Changing a nanobody against bacterial dihydrofolate reductase

The target is bacterial dihydrofolate reductase, an enzyme of folate metabolism.

Target sequence: MTQPAISMIVARSRNHVIGRDNQMPWKISADLQFFKRVTMGHPVIMGRKTWESIGRPLPGRRNIVVSRNANYELAGGELASSLDEALNQLSEAPRVFVIGGEQLFKQAFHKADRLFITEIDMDVEGGDTFFEVPNPSDWKEVERTPGSENGIHFNFITLERK

Starting nanobody: QVQLVESGGGLVQAGGSLRLSCAASGSSSPLYYMGWYRQAPGKQRELVAAISIELYAYYADSVKGRFTLSRDNAKNTVYLQMNSLKPEDTAVYYCNVDYLKEYWGQGTQVTVSS

Folding the sequences together gives this model.
Amino acid sequence: MTQPAISMIVARSRNHVIGRDNQMPWKISADLQFFKRVTMGHPVIMGRKTWESIGRPLPGRRNIVVSRNANYELAGGELASSLDEALNQLSEAPRVFVIGGEQLFKQAFHKADRLFITEIDMDVEGGDTFFEVPNPSDWKEVERTPGSENGIHFNFITLERK
Amino acid sequence: QVQLVESGGGLVQAGGSLRLSCAASGSSSPLYYMGWYRQAPGKQRELVAAISIELYAYYADSVKGRFTLSRDNAKNTVYLQMNSLKPEDTAVYYCNVDYLKEYWGQGTQVTVSS
Repeated sequence: MTQPAISMIVARSRNHVIGRDNQMPWKISADLQFFKRVTMGHPVIMGRKTWESIGRPLPGRRNIVVSRNANYELAGGELASSLDEALNQLSEAPRVFVIGGEQLFKQAFHKADRLFITEIDMDVEGGDTFFEVPNPSDWKEVERTPGSENGIHFNFITLERK
Repeated sequence: QVQLVESGGGLVQAGGSLRLSCAASGSSSPLYYMGWYRQAPGKQRELVAAISIELYAYYADSVKGRFTLSRDNAKNTVYLQMNSLKPEDTAVYYCNVDYLKEYWGQGTQVTVSS
């Protein structure tokens, strides 16, 4: 069975924070638009906390939620017991997106061939979840698009594994 | 700048078929995604189907098995084949695409009579 190619997509601060108290520490509409642009039509894979934080299924995408609780009830999502089970359910998809949280990113990192990172030019104090790119020499930056919104500067960065 | 040309709407009896198309011009590169939304009178606009640049299609539950979405990346054209049409499919159908920003068609009316 052939597994799909894996992209990871994440927004992080300059000090690599992706969450604080189960919320993103910023609100940038351009990043939500970018997220939709690159993920629309593809399956998305997320952990339970990310599913609950979003609060509804993402339209136009199969929503796969990874949870060890086989009895976890979903409205509009599909349950998988693990990342590998999620990928097996998606064998017909050419590419899937892992969208968080921190633990699922860590599990998926060595399988991913593409990273979409929105790097927001601010430092966030008190962050409790983070996204790091270990061994950055293994990755080639293939695109960087600057942006700004309400005085906040950011870059959309695409990395491909060498 | 991307421009969208929609076609294929009309009046059809329940159980019939229609094929919508939407051609995007102004981009030499394939679009990130293409798809269709619809809006019935007095209702909110809802997604019908979306297809990724890698040709994987998502369908709303209400249309699965009846509608088929495809795209031609060389022509930046998306097609929606609508079979087994029902009166509840009556709506204005809007083409939706994204290339560096989101674009919407003017809409095409689909009317399904019982």

Numbering runs sequentially along each chain, without any antibody scheme. The target's site spans helix residues K36 to V38, loop stretches M40 to P43, G60 to R62 and E92 to P94, and strand residues R95 and R114, so it mixes positive charges with nonpolar patches. All structures and binding effects here are computed, not measured. Each mutant changes the working design, the best nanobody so far.

1. Problem: If the starting nanobody acquires L100D in CDR3, which way does binding move? Solution: Upward, by prediction. Both residues make a backbone hydrogen bond to target R37, and binder Y32 gains contact with target V38. A small polar side chain may suit this charged neighborhood better than leucine. L100D enters the working design.

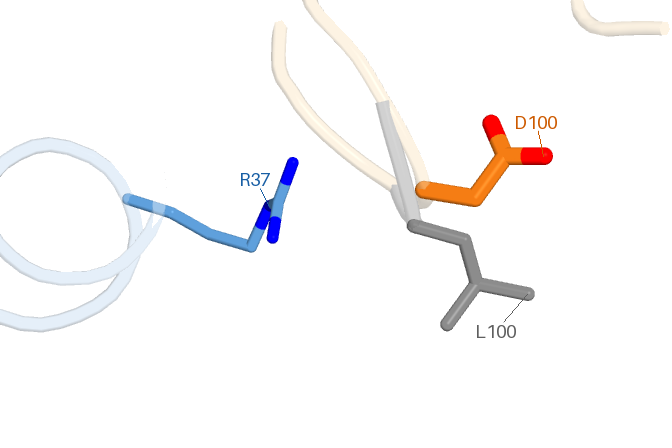
L100D beside target R37, with the old side chain gray, the new one orange and target residues blue. In every panel, a dashed line is a polar contact in that particular model; the description keeps to bonds found in a majority of the models.

2. Problem: Can the CDR2 mutant Y56G out-bind the working design? Solution: No, it is predicted to fall far short. The tyrosine lies against target P43, R62, E92, A93 and P94 and hydrogen-bonds to R62. Glycine has no side chain to cover that surface, which probably explains why no reliable binding arrangement emerges.

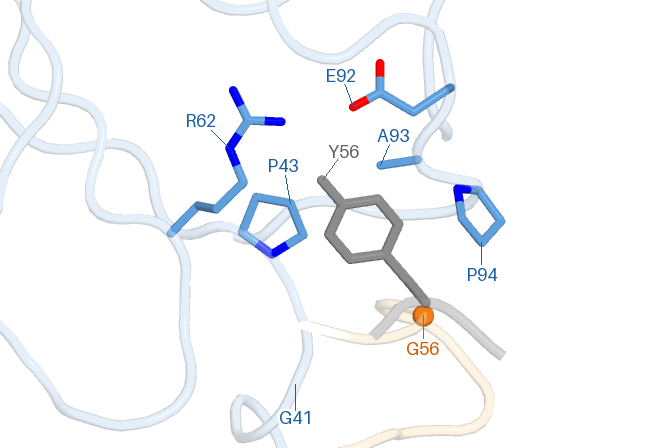
Y56G overlaid on the earlier pose, near target P43, R62 and P94.

3. Problem: Does D100S leave the target bound more firmly? Solution: No, about as firmly, as modelled. Serine keeps the backbone hydrogen bond to target R37, suggesting that a negative charge is unnecessary here. The working design retains D100.

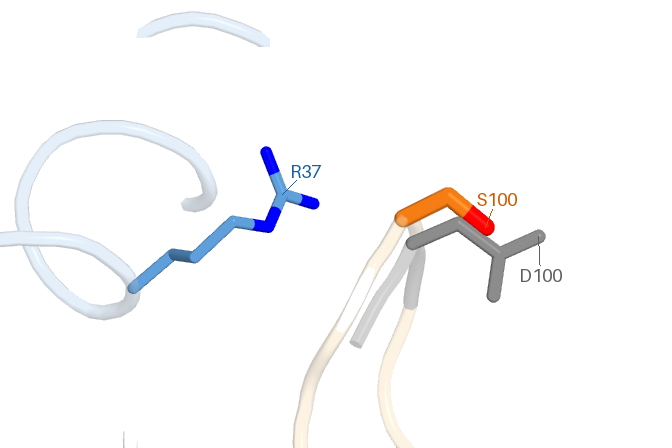
D100S beside target R37.

4. Problem: Does Y33F in CDR1 make a better or a worse binder? Solution: A far worse one, by prediction. The tyrosine rests against target K36, R37 and M40, whereas the mutant cannot be placed with confidence. Only the hydroxyl is removed, so it seems important, though the contacts do not show why.

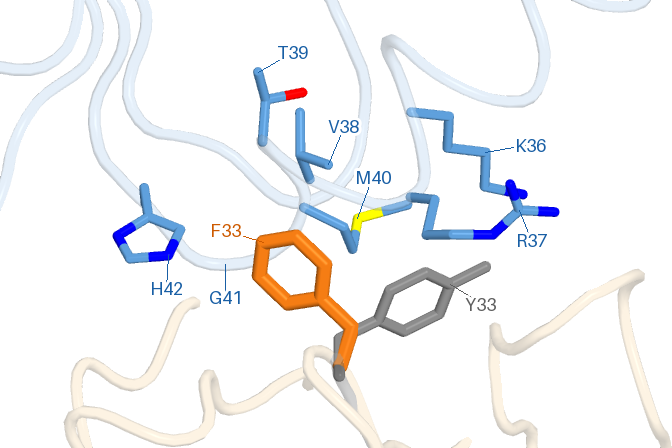
Y33F overlaid on the earlier pose, near target K36, R37 and M40.

5. Problem: Where does binding go if the working design takes on D100P? Solution: Sharply downward, most likely. The mutant has no dependable modelled position on the target. Proline restricts the backbone and lacks an amide hydrogen, either of which could upset the backbone hydrogen bond that D100 makes to target R37.

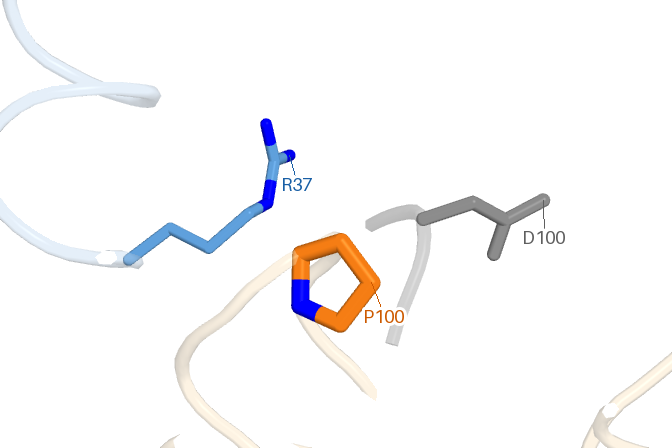
D100P overlaid on the earlier pose, beside target R37.

6. Problem: Can the CDR1 mutant Y32D outdo the working design? Solution: No, its computed binding is far weaker. The tyrosine leans on target R37 and V38, but with aspartate the docking becomes uncertain. A short acid apparently cannot replace a broad ring, even beside an arginine.

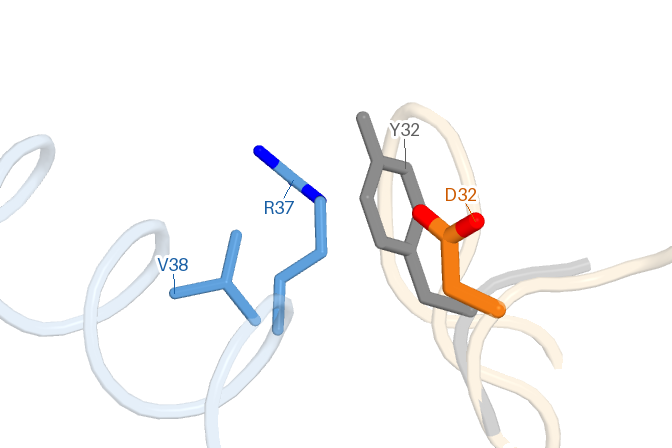
Y32D overlaid on the earlier pose, near target R37 and V38.

7. Problem: Is the target held more firmly with Y56I? Solution: No, much less firmly, by prediction, and no convincing complex forms. Isoleucine is hydrophobic, but presumably lacks the flat face that tyrosine offers target P43 and P94, and its side chain cannot hydrogen-bond to R62.

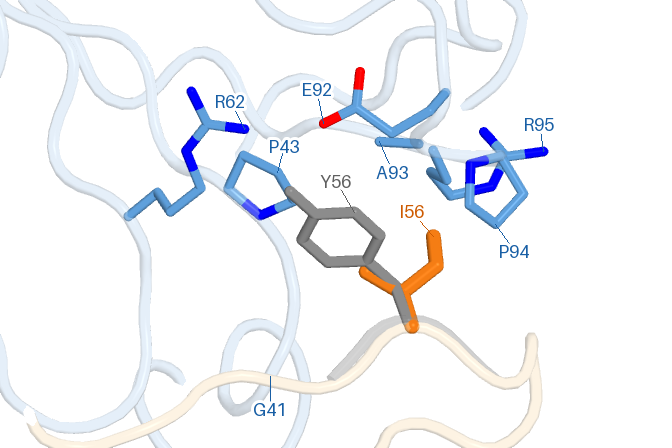
Y56I overlaid on the earlier pose, near target P43, R62 and P94.

8. Problem: Is D100Y a better or a worse binder? Solution: A worse one, as computed. The backbone hydrogen bond to target R37 survives, so the contacts do not explain the decline. The ring adds no contact and may simply be unhelpful bulk.

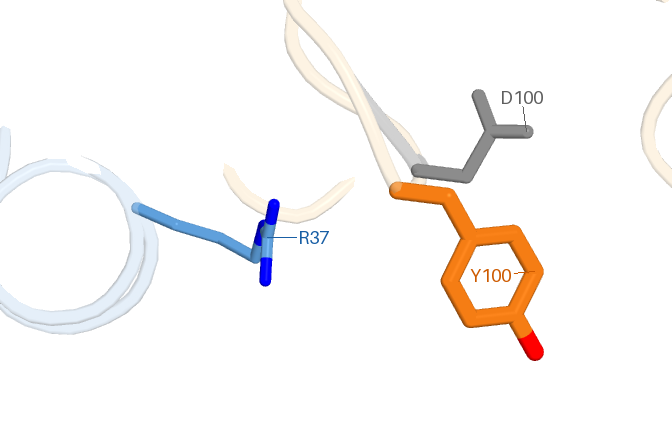
D100Y beside target R37.

9. Problem: Suppose the working design acquires D100W; which way does binding shift? Solution: Steeply downward, by prediction. Tryptophan presses against target R37, but the backbone hydrogen bond to that residue disappears. The large ring may push the loop out of its bonding geometry.

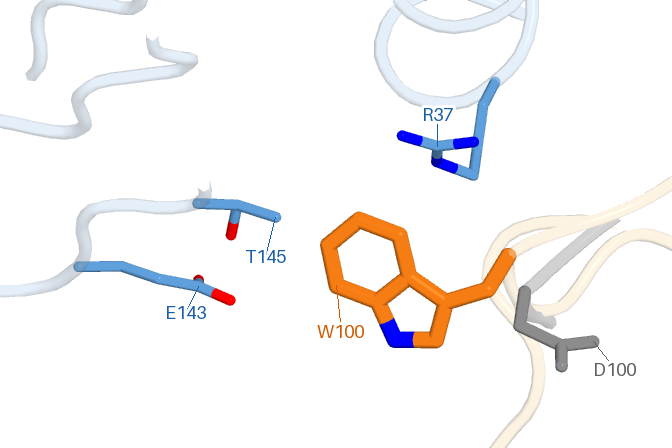
D100W with target R37, E143 and T145.

10. Problem: Can D100F bind better than the working design? Solution: No, it is expected to fall short. Like tyrosine, phenylalanine preserves the backbone bond to target R37 yet does worse. Together with leucine and tryptophan, this suggests that bulky side chains suit binder position 100 poorly.

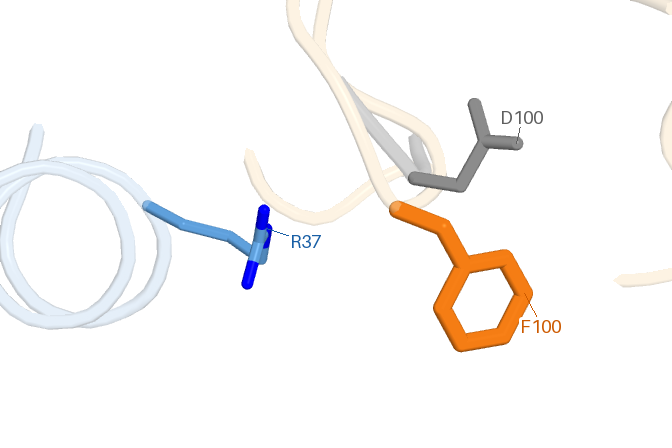
D100F beside target R37.

11. Problem: Does Y56N give a firmer hold on the target? Solution: No, the modelled hold is far looser, with no trustworthy placement. Asparagine can form hydrogen bonds, but is probably too short to span target P43, R62 and P94 as tyrosine does. Polarity alone seems no more sufficient than hydrophobicity alone.

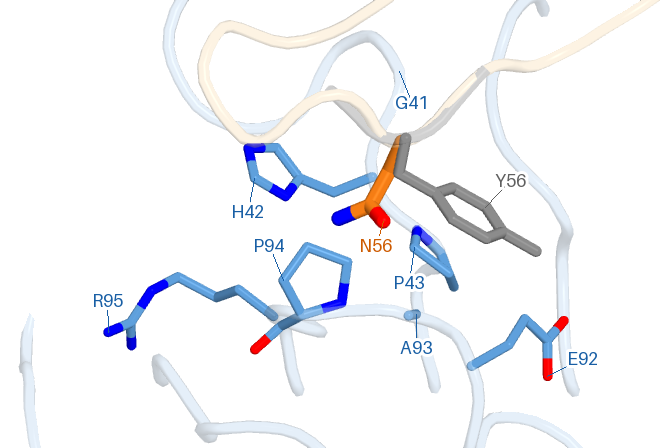
Y56N overlaid on the earlier pose, near target P43, A93 and P94.

12. Problem: Does A50I in CDR2 make the binder better or worse? Solution: Better, by prediction. Both residues touch target M40, and the larger isoleucine plausibly fits more snugly against that nonpolar side chain. The gain comes even though binder Y33 loses contact with target K36. The working design now carries A50I+L100D.

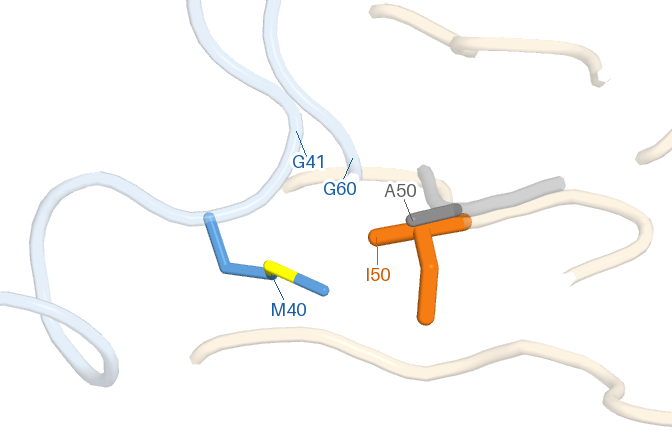
A50I with target M40, G41 and G60.

13. Problem: If this working design acquires Y32L, how does binding respond? Solution: It most likely drops. Leucine still meets target R37 but loses the tyrosine's contact with V38. It seems to replace only part of the ring's surface.

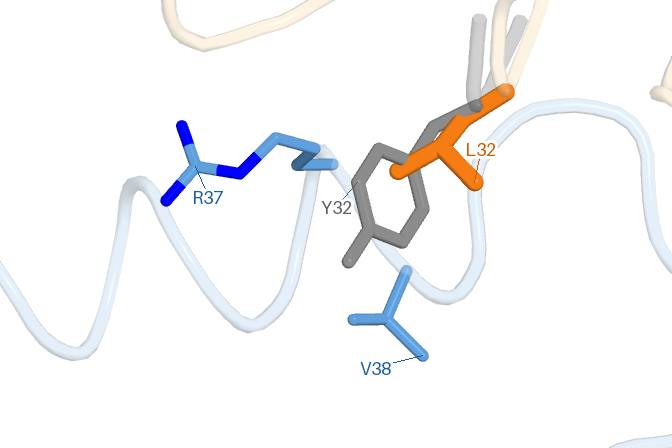
Y32L near target R37 and V38.

14. Problem: With I50 now present, can Y32D out-bind the working design? Solution: No, it is again predicted to fall far short. The tyrosine's contacts with target R37 and V38 give way to an unresolved binding arrangement. The change at binder position 50 does not appear to make the ring dispensable.

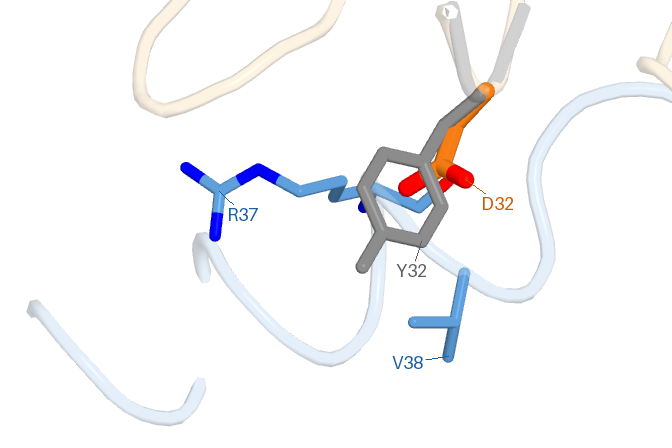
Y32D overlaid on the earlier pose, beside target R37 and V38.

15. Problem: Does Y32K leave the target more firmly bound? Solution: No, far less firmly, as computed. Lysine touches target R37 but not V38, and the nanobody shifts position. Repulsion from the arginine may contribute, but aspartate also fares badly, so the missing ring is the likelier common cause.

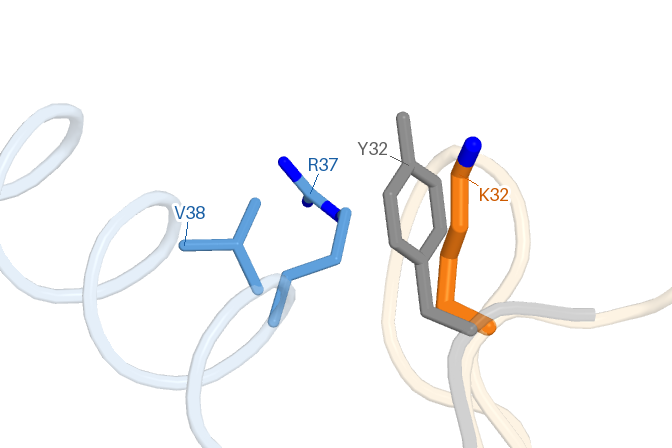
Y32K near target R37 and V38.

16. Problem: Is the CDR2 mutant L55K a better or a worse binder? Solution: Neither; its predicted binding stays comparable. Neither side chain touches the target consistently, which probably explains the tolerance. Binder Y33 regains contact with target K36, without evident benefit. The working design keeps L55.

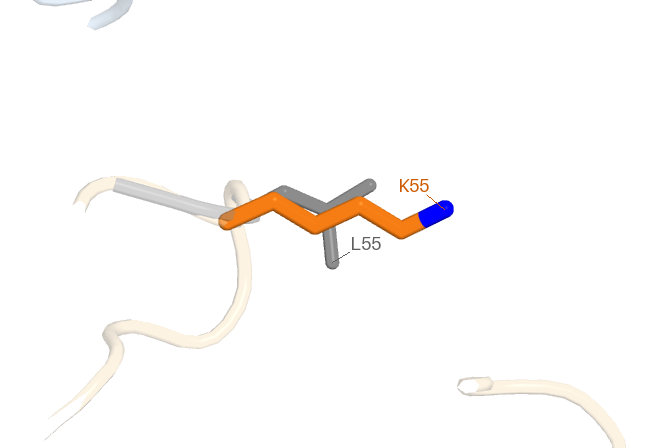
L55K, with no target residue close enough to be drawn.

17. Problem: Which direction does binding take with Y32Q? Solution: Strongly downward, by prediction. The nanobody moves, and glutamine only grazes target Q23, in place of the tyrosine's contacts with R37 and V38. A neutral polar side chain thus seems no substitute for the ring either.

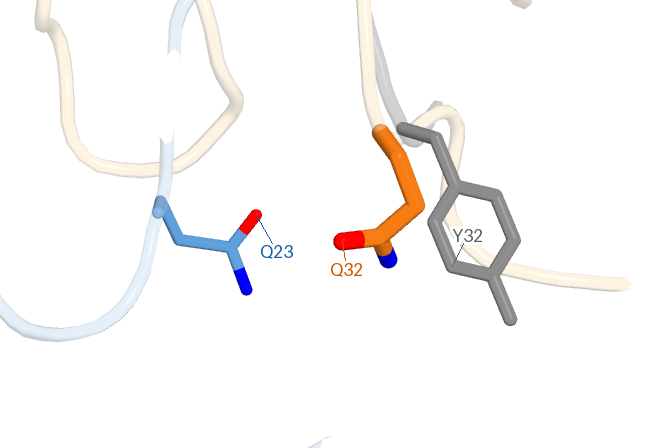
Y32Q near target Q23, with the earlier binder overlaid on the new pose.

The best design overall is A50I+L100D. It is predicted to bind far better than the starting nanobody, and its interface is modelled with confidence.

Final nanobody: QVQLVESGGGLVQAGGSLRLSCAASGSSSPLYYMGWYRQAPGKQRELVAIISIELYAYYADSVKGRFTLSRDNAKNTVYLQMNSLKPEDTAVYYCNVDYDKEYWGQGTQVTVSS

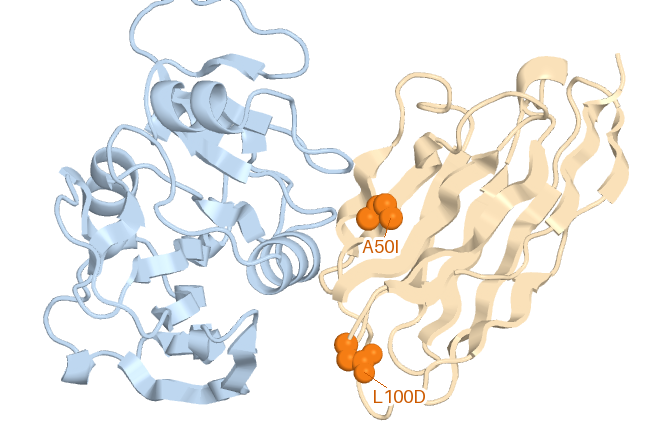
The whole final complex, with the target pale blue, the binder pale orange and side chains that differ from the start as orange spheres.

For this target, the predictions favor tyrosines at three binder positions: Y32 against target R37 and V38, Y33 against R37 and M40, and Y56 across P43 and E92 to P94, with a hydrogen bond to R62. They also favor the larger hydrophobic isoleucine over alanine at binder position 50, facing target M40. Binder position 100 does best with a small polar residue, aspartate or serine, whose backbone bonds to target R37.

In the model, binder acids form salt bridges with the site's positive charges: E54 with target R95 and R114, D98 with R37, and E102 with K36. Binder S52 meets target G41 and H42, and binder Y58 covers target G60 to R62. These positions are never changed, so their individual worth is untested.

The predictions argue against proline or bulky side chains at binder position 100, and against replacing Y32, Y33 or Y56, even when the change removes only the hydroxyl of Y33.